# Reading the interface between a nanobody and an actinomycete protein

The starting design is a 119-residue nanobody (VHH) whose three binding loops, CDR1 to CDR3, rest on helices and loops of its target, a mycothiol-dependent maleylpyruvate isomerase metal-binding domain-containing protein from Actinomycetes. All structures and outcomes here are computed, with nothing measured in a laboratory.

Target sequence: MDDAEVWSAVDRRRRTIVDLLTGLAPGEWDSPSLCEGWTIRDVAAHLTMPLLTMRQLTLLAIRHPGRTNHIIREGSIDLARRHDPGQLLHRLDLLVGRHRTFPGLTCREALIDATGHTFDMAIPLGREVHVPAVEVAEAADRVVSYGGRGNAKVFRSLPLATFQLIATDHAWSTGHGAQVTGTMTDLFLLLTGRAVRIRHLHGPGADDLRRAVASSDQVVT

Starting nanobody: QVQLQESGGGLVQSGGSLRLSCAASRNSFRPNIMGWYRQAPGNQRELVASITSGGRPDYVDSVKGRFTISRDIAENTVYLQMNSLNPEDTAVYYCKGILYRKTGEYDYWGKGTQVTVSS

This is the structural model for those sequences.
Amino acid sequence: MDDAEVWSAVDRRRRTIVDLLTGLAPGEWDSPSLCEGWTIRDVAAHLTMPLLTMRQLTLLAIRHPGRTNHIIREGSIDLARRHDPGQLLHRLDLLVGRHRTFPGLTCREALIDATGHTFDMAIPLGREVHVPAVEVAEAADRVVSYGGRGNAKVFRSLPLATFQLIATDHAWSTGHGAQVTGTMTDLFLLLTGRAVRIRHLHGPGADDLRRAVASSDQVVT
Amino acid sequence: QVQLQESGGGLVQSGGSLRLSCAASRNSFRPNIMGWYRQAPGNQRELVASITSGGRPDYVDSVKGRFTISRDIAENTVYLQMNSLNPEDTAVYYCKGILYRKTGEYDYWGKGTQVTVSS
């Protein structure tokens, strides 16, 4: 996909997010997301960050000093406390059609972020969301291109070196080794460190992959 | 260790009603989805009804209009009101909680409560 097509996909994902959040019951805003320590409200606030000016981002960093991930994490909680759900929805709606990135990022990082956080909210809410496999594959290809370096550090890498991931709903694969099959969405979630759909993966390597992930000491009880 | 405890099962005549309850052993345990499943002898355990944290219910077709799932946030309890019972509803009813985390999907089951509907 070219950059214009990627921005169109970002706009569709942002519309999906607006529609999802518009349908929430009041109590659902404070439900946990897949992002540890973030509620649905906090994820929504995070997704409004592209509206912030550089000055506003600097002020957030001053209020929440630390490494970039800490600033983003605490800044998102701070934004969620300062805005009610209606204000968050309005801000998210303003982003539809706004094709702006932070310095050093591309439209493909925006696609990864919008796609991943759609499922960080939809899955724990029990809501089904369909994202076209071609758009998810574009995001997945960007994640694979990091090669376990740079932006890949944000996604806790799973032990994928011995597995081949093969999509069932798109002509897409990556890696070498024992075959693991799933939908393009389930593979994207896996590639971005989200094991929430791992029992929906199949193929000769699926049991080995599940065992490898379970032994990583990340099981929450 | 979190445990789910069902109550309210028993013997009832056809056409009768029962109300099942499910409570968690810890008030801090708040799964993303709560549901009721049932298992008749010789069959697999099957979904009956589920409810999200926001109170959105879902039902299998065979119980629509007869069963109602609800959730009391303050008491951290899930209920299944079963009306117009028939002998085909006879089964062990299980409460299930599903907790979604970045690390995986975690199922929590109750021990079950027997529902018997006599003709």

Numbering runs sequentially along each chain, without an antibody scheme. In CDR1, Asn32 rests against target Pro124. In CDR2, Ser53 hydrogen-bonds to target Ser31, and Arg56 lies against the similarly charged target Arg127. In CDR3, Tyr100 covers target Ile123, Pro124 and Val196, while Lys102 meets target Arg194 and pairs backbones with target Ala195. Binder Glu105 and Asp107 form salt bridges with target Arg199.

Each variant makes substitutions in the parent sequence, the best nanobody so far, and they carry forward only where stated.

## Variant 1

Arg101 grazes target Pro32, Leu34 and Val196, while Thr103 and Gly104 skim target Ala195. What do p.Arg101Glu, p.Thr103Tyr and p.Gly104Phe do?

Result: They are predicted to diminish binding sharply, leaving no reliable placement. The charge reversal or the added rings may disturb CDR3.

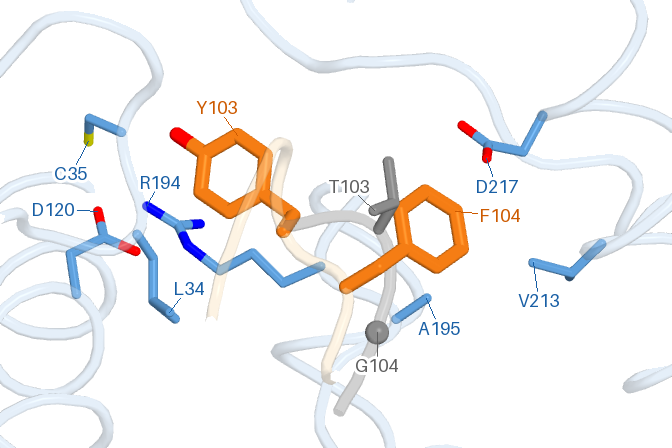
The substitutions p.Thr103Tyr and p.Gly104Phe, with old side chains gray, new ones orange and target residues, including Arg194, Ala195 and Asp217, blue. In every panel, a dashed line is a polar contact in that particular model; only those that persist from model to model count as bonds in the text.

## Variant 2

Gly104 brushes target Ala195 and Val196, and Glu105 pairs with target Arg199. How do p.Gly104Met and p.Glu105Val fare?

Result: Predicted binding is greatly diminished, and the docking becomes uncertain. Valine cannot form the salt bridge, and methionine may crowd the loop.

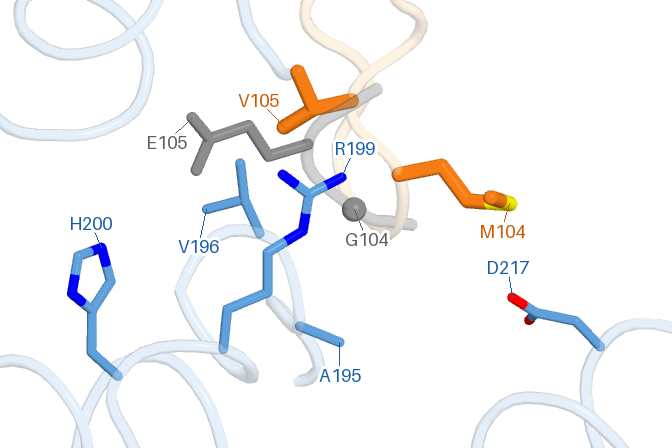
The substitutions p.Glu105Val and p.Gly104Met near target Ala195, Val196 and Arg199.

## Variant 3

Ile33 lightly touches target Leu125 and Gly126, as Arg101 does target Pro32, Leu34 and Val196. What follows from p.Ile33Leu and p.Arg101Leu?

Result: The pair is predicted to diminish binding. Leu33 has no lasting contact and Leu101 no longer reaches target Pro32, although binder Thr103 settles against target Asp217. Those light contacts may have been useful.

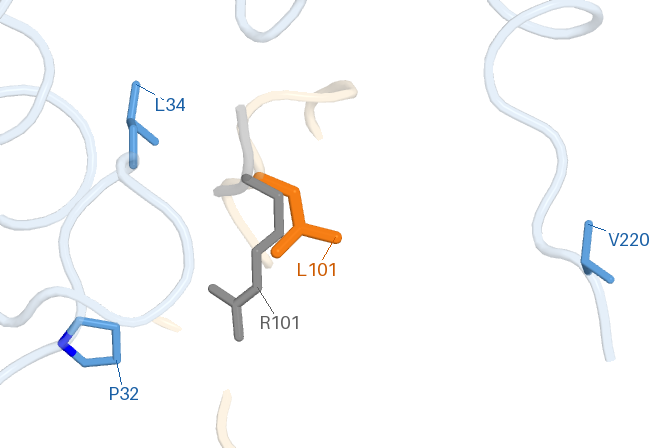
The substitution p.Arg101Leu beside target Pro32, Leu34 and Val220.

## Variant 4

Tyr100 covers target Ile123, Pro124 and Val196, whereas Tyr108 has no regular partner. What happens with p.Tyr100Val and p.Tyr108Trp?

Result: This variant is predicted to diminish binding severely. Without a dependable pose, the contacts cannot say which substitution is responsible.

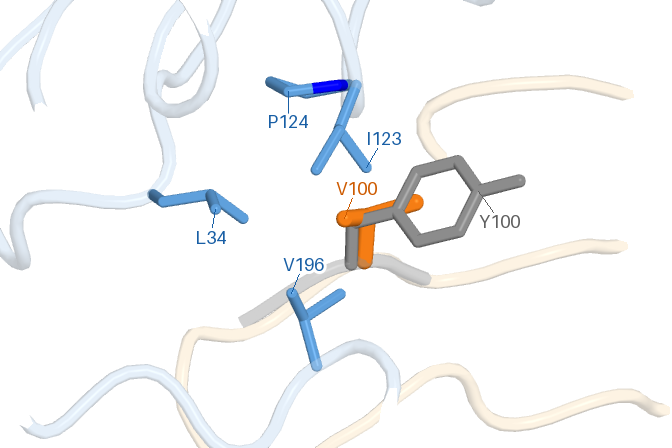
The substitution p.Tyr100Val facing target Ile123, Pro124 and Val196.

## Variant 5

Asn32 rests on target Pro124, and Tyr106 makes no consistent contact. What is the effect of p.Asn32Val with p.Tyr106Thr?

Result: Together they are predicted to diminish binding greatly, and no settled arrangement emerges. Position 32 may need a polar group, or Tyr106 may support CDR3.

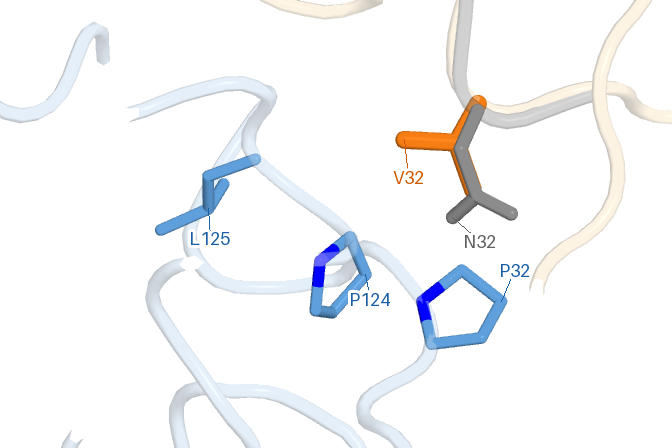
The substitution p.Asn32Val, laid onto the parent's pose, near target Pro32, Pro124 and Leu125.

## Variant 6

Gly54 skims target Ala25 and Glu28, Gly104 skims target Ala195 and Val196, and Asp107 pairs with target Arg199. What about p.Gly54Arg, p.Gly104Ile and p.Asp107Trp?

Result: Modelled binding is sharply diminished, with no trustworthy pose. Losing an acidic partner for the target's arginine could contribute, as could adding bulk at either glycine.

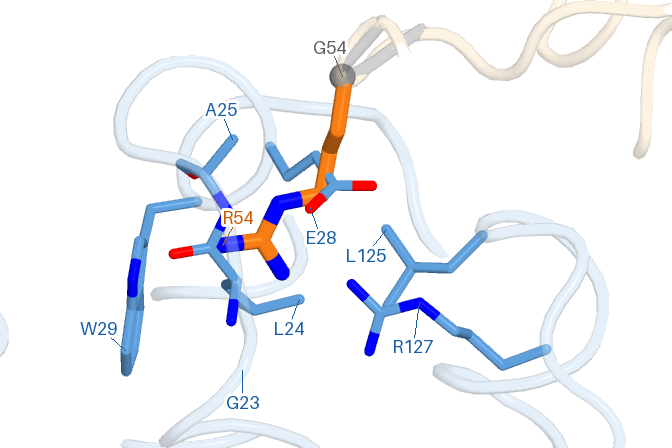
The substitution p.Gly54Arg, overlaid on the parent's pose, near target Ala25, Glu28 and Arg127.

## Variant 7

Ser53 hydrogen-bonds to target Ser31, Tyr100 covers the patch around target Pro124, and Gly104 brushes target Val196. How do p.Ser53Ala, p.Tyr100Thr and p.Gly104Arg perform?

Result: They are predicted to diminish binding heavily, and the nanobody's position is unresolved. A hydroxyl, a ring and a flexible glycine disappear together, so the cause remains open.

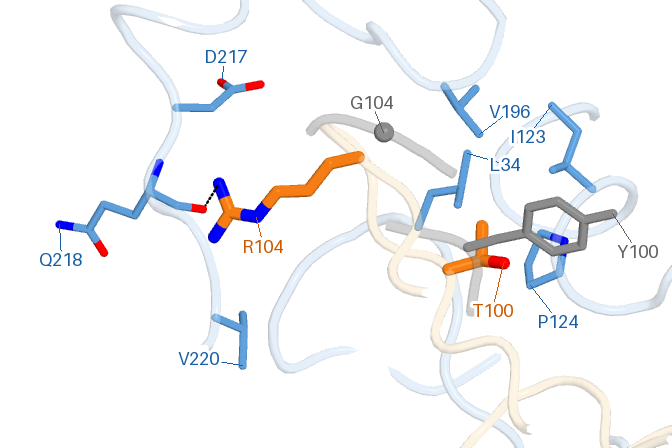
The substitutions p.Tyr100Thr and p.Gly104Arg with target Ile123, Pro124, Val196 and Asp217.

## Variant 8

Asn32 meets target Pro124, and Arg101 grazes target Pro32, Leu34 and Val196. What do p.Asn32His and p.Arg101Lys bring?

Result: Predicted binding is essentially unchanged. His32 still meets target Pro124, and Lys101 grazes only target Val196. Binder Thr52, Arg56 and Thr103 gain contact with target Leu125, Glu28 and Asp217, respectively, while Lys102 leaves target Arg194. Keeping polarity at 32 and charge at 101 may explain the tolerance.

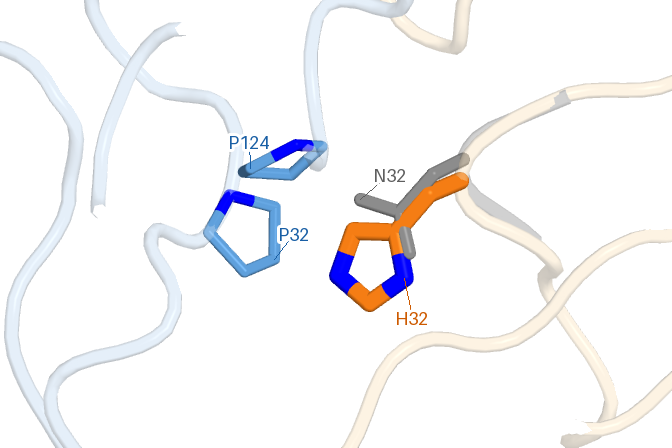
The substitution p.Asn32His beside target Pro32 and Pro124.

## Variant 9

Pro57 in CDR2 has no stable target contact, while Tyr100 lies on target Ile123, Pro124 and Val196. Where do p.Pro57Ala and p.Tyr100Val lead?

Result: The pair is predicted to boost binding and enters the parent sequence. Val100 keeps target Pro124, binder Ile33 gains target Leu125, and binder Thr52 and Arg56 close against target Glu28. Lys102 loses its packing against target Arg194, and Glu105 its packing and salt bridge with target Arg199. Since Val100 also appears in unsuccessful variant 4, context matters: removing proline may let CDR2 settle closer.

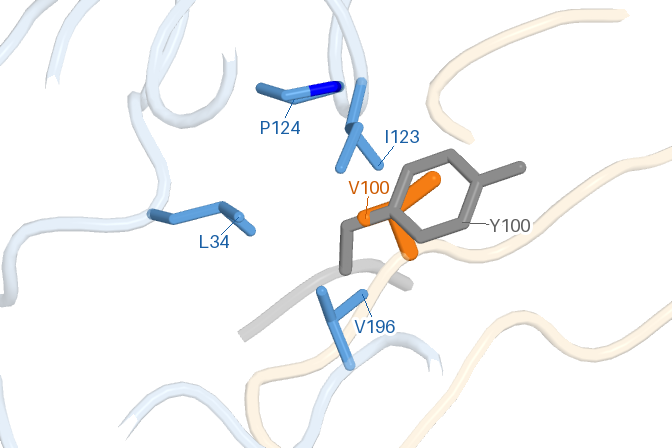
The substitution p.Tyr100Val among target Leu34, Ile123, Pro124 and Val196.

## Variant 10

Ser53 now only brushes target Ser31, and Thr103 skims target Ala195, Val196, Ile198 and Asp217. What comes of p.Ser53Arg and p.Thr103Ile?

Result: Binding is predicted to diminish. Arg53 grazes target Ser31 and Pro32, and Ile103 presses against target Asp217. A nonpolar side chain may be a poor neighbor for that carboxylate.

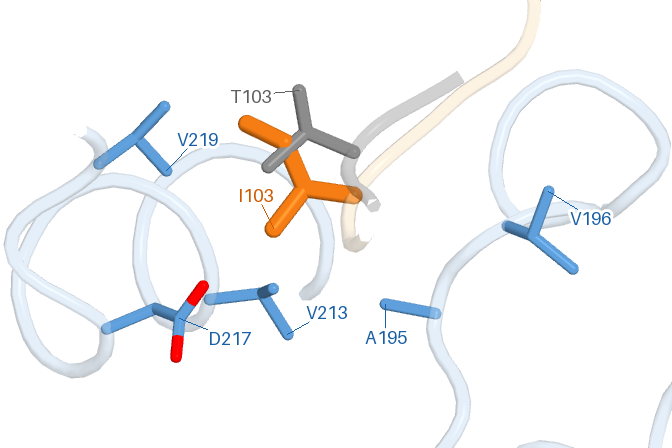
The substitution p.Thr103Ile near target Ala195, Val196 and Asp217.

## Variant 11

Gly54 lightly meets target Ala25, Gly27, Glu28 and Ser31, as Gly104 does target Ala195 and Val196. How do p.Gly54Tyr and p.Gly104Thr fare?

Result: They are predicted to diminish binding drastically, with no convincing docking. Either site may need glycine's small size or backbone freedom.

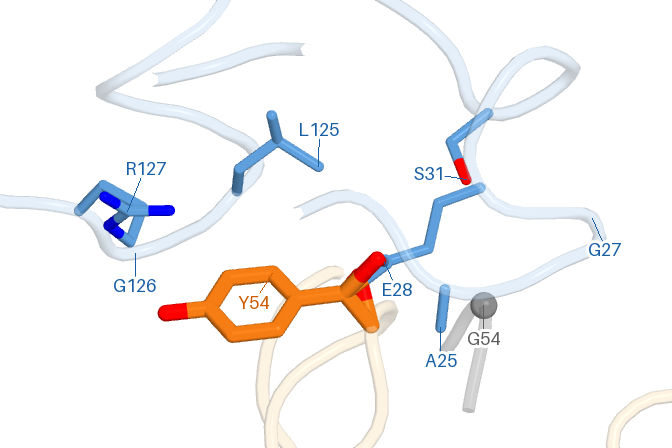
The substitution p.Gly54Tyr beside target Ala25, Gly27, Glu28 and Ser31.

## Variant 12

Thr52 hydrogen-bonds to target Glu28, and Gly104 brushes target Ala195 and Val196. What follows from p.Thr52Tyr and p.Gly104Val?

Result: Computed binding is greatly diminished, and the pose is unreliable. Tyrosine may be too long to preserve the hydrogen bond, though losing Gly104 could also be responsible.

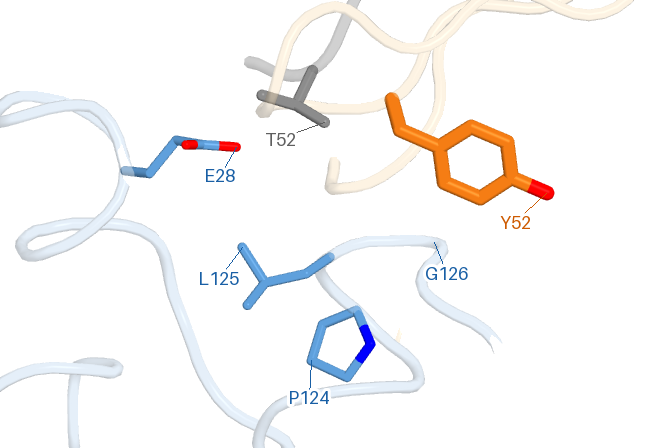
The substitution p.Thr52Tyr with target Glu28, Pro124 and Leu125.

## Variant 13

Asn32 now grazes target Pro124, while Glu105 has a salt bridge to target Arg197 and a backbone hydrogen bond with target Arg199. What do p.Asn32Leu and p.Glu105Asp do?

Result: This pair is predicted to diminish binding steeply, leaving the placement in doubt. Aspartate keeps the charge but may lack the reach, and leucine removes polarity at 32, as valine does in variant 5.

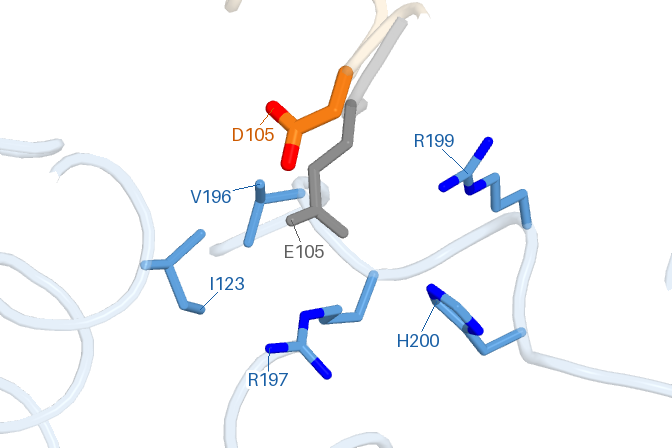
The substitution p.Glu105Asp, placed on the parent's pose, near target Arg197, Arg199 and His200.

## Variant 14

Phe29 in CDR1 has no persistent target contact, and Ser53 just reaches target Ser31. What happens with p.Phe29Val and p.Ser53Leu?

Result: They are predicted to boost binding, and both join the parent sequence. Leu53 rests against target Pro32, while Val29 still lacks a steady partner. Binder Glu105 and Asp107 regain salt bridges with target Arg199, and the Glu105 backbone hydrogen bond goes. Leucine's fit against the nonpolar proline ring is a plausible cause, though it is not tested alone.

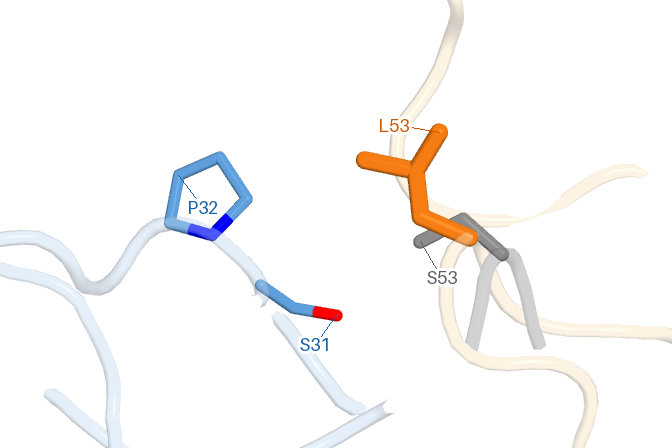
The substitution p.Ser53Leu beside target Ser31 and Pro32.

## Variant 15

Gly54 skims the surface around target Gly27. Arg56 forms a salt bridge with target Glu28, hydrogen-bonds to the backbone of target Leu125 and lies against target Arg127. How do p.Gly54Val and p.Arg56Lys perform?

Result: Predicted binding is severely diminished, with no clear pose. Valine may not fit at 54, or lysine may fail to reproduce arginine's hydrogen bonding.

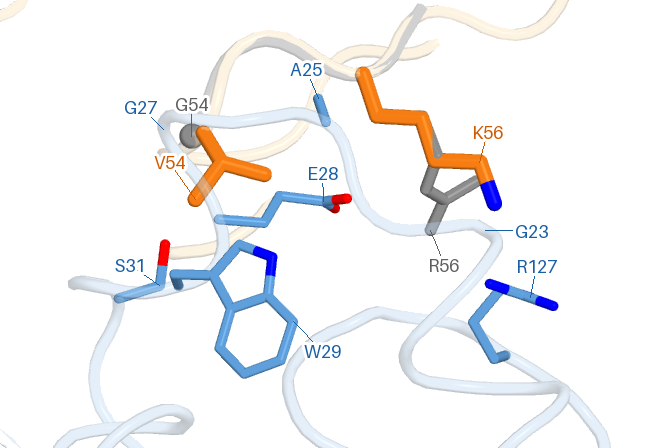
The substitutions p.Arg56Lys and p.Gly54Val, laid onto the parent's pose, near target Ala25, Glu28 and Arg127.

## Variant 16

Glu105 engages target Arg197, Arg199 and His200, Asp107 pairs with target Arg199, and Tyr106 has no regular partner. What about p.Glu105Val, p.Tyr106Trp and p.Asp107Ile?

Result: The set is predicted to diminish binding greatly, and no dependable complex emerges. Nonpolar replacements for the acids probably suit this basic patch poorly.

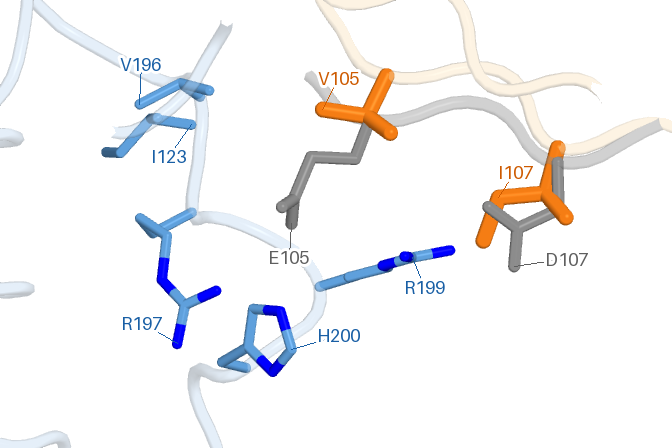
The substitutions p.Glu105Val and p.Asp107Ile, overlaid on the parent's pose, facing target Arg197, Arg199 and His200.

## Variant 17

Ile33 lies against target Leu125 and Gly126, Thr52 hydrogen-bonds to target Glu28, and Val100 meets target Ile123 and Pro124. What comes of p.Ile33Val, p.Thr52Asn and p.Val100Tyr?

Result: This variant is predicted to boost binding and becomes the parent sequence. Asn52 keeps the bond to target Glu28 and adds one to the backbone of target Leu125, while Tyr100 again reaches target Val196. Val33 touches more lightly, and binder Arg56 loses its salt bridge and backbone bond. The amide's extra hydrogen bonding and the ring's wider coverage may outweigh these losses.

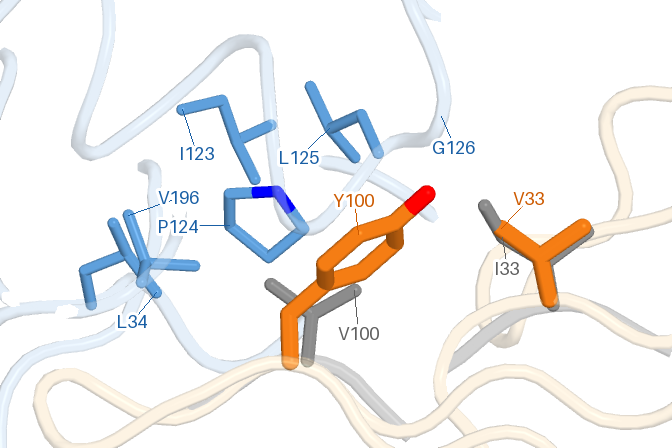
The substitutions p.Val100Tyr and p.Ile33Val with target Ile123, Pro124, Leu125 and Val196.

## Variant 18

Thr103 grazes target Ala195 and Gln218, while Glu105 pairs with target Arg199 and hydrogen-bonds to target His200. What is the effect of p.Thr103Tyr and p.Glu105Gln?

Result: They are predicted to diminish binding. Tyr103 hydrogen-bonds to target Arg156 and rests on it and target Leu158. Gln105 stays against target Arg199 but loses the salt bridge and the bond to target His200, which the tyrosine's contacts apparently cannot offset.

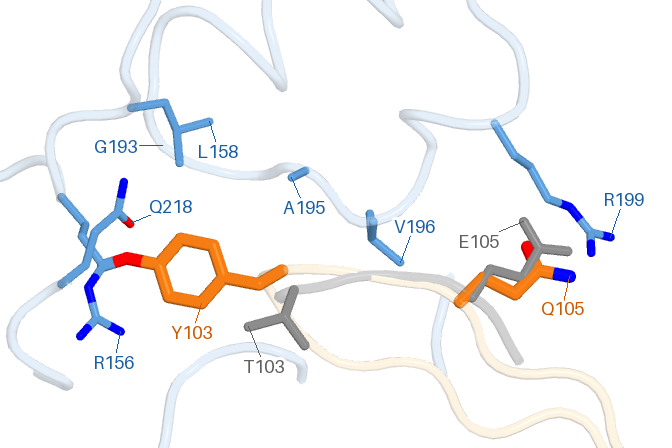
The substitutions p.Thr103Tyr and p.Glu105Gln near target Arg156, Leu158 and Arg199.

## What this target wants from a binder

The best design is variant 17, which carries p.Phe29Val, p.Ile33Val, p.Thr52Asn, p.Ser53Leu and p.Pro57Ala. Together these are predicted to boost binding greatly over the start, with a confidently modelled interface.

Final nanobody: QVQLQESGGGLVQSGGSLRLSCAASRNSVRPNVMGWYRQAPGNQRELVASINLGGRADYVDSVKGRFTISRDIAENTVYLQMNSLNPEDTAVYYCKGILYRKTGEYDYWGKGTQVTVSS

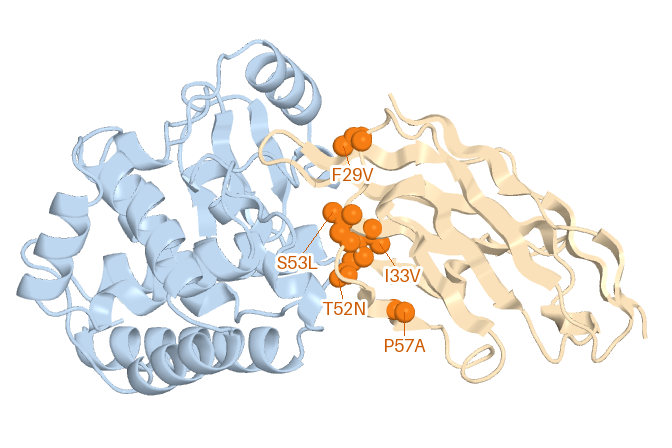
The whole final complex, with the target pale blue, the binder pale orange and side chains that differ from the start as orange spheres.

In CDR1 and CDR2, the predictions favor a polar Asn32 or His32 against target Pro124, a compact hydrogen-bonding residue such as Asn52 at target Glu28 and Leu125, and nonpolar Leu53 on target Pro32. Binder Arg56 stays against target Glu28 and Arg127, with alanine following it at 57.

In CDR3, they favor Tyr100 over target Ile123, Pro124 and Val196, although valine can serve in some contexts. The Lys102 backbone pairs with target Ala195 and Val196, and acidic Glu105 and Asp107 complement target Arg199.

The predictions argue against replacing binder Gly54 or Gly104, making position 32 nonpolar, enlarging Thr103, shortening Glu105 or neutralizing either acid. Every variant combines substitutions, so these preferences are inferred from patterns and are not established one residue at a time.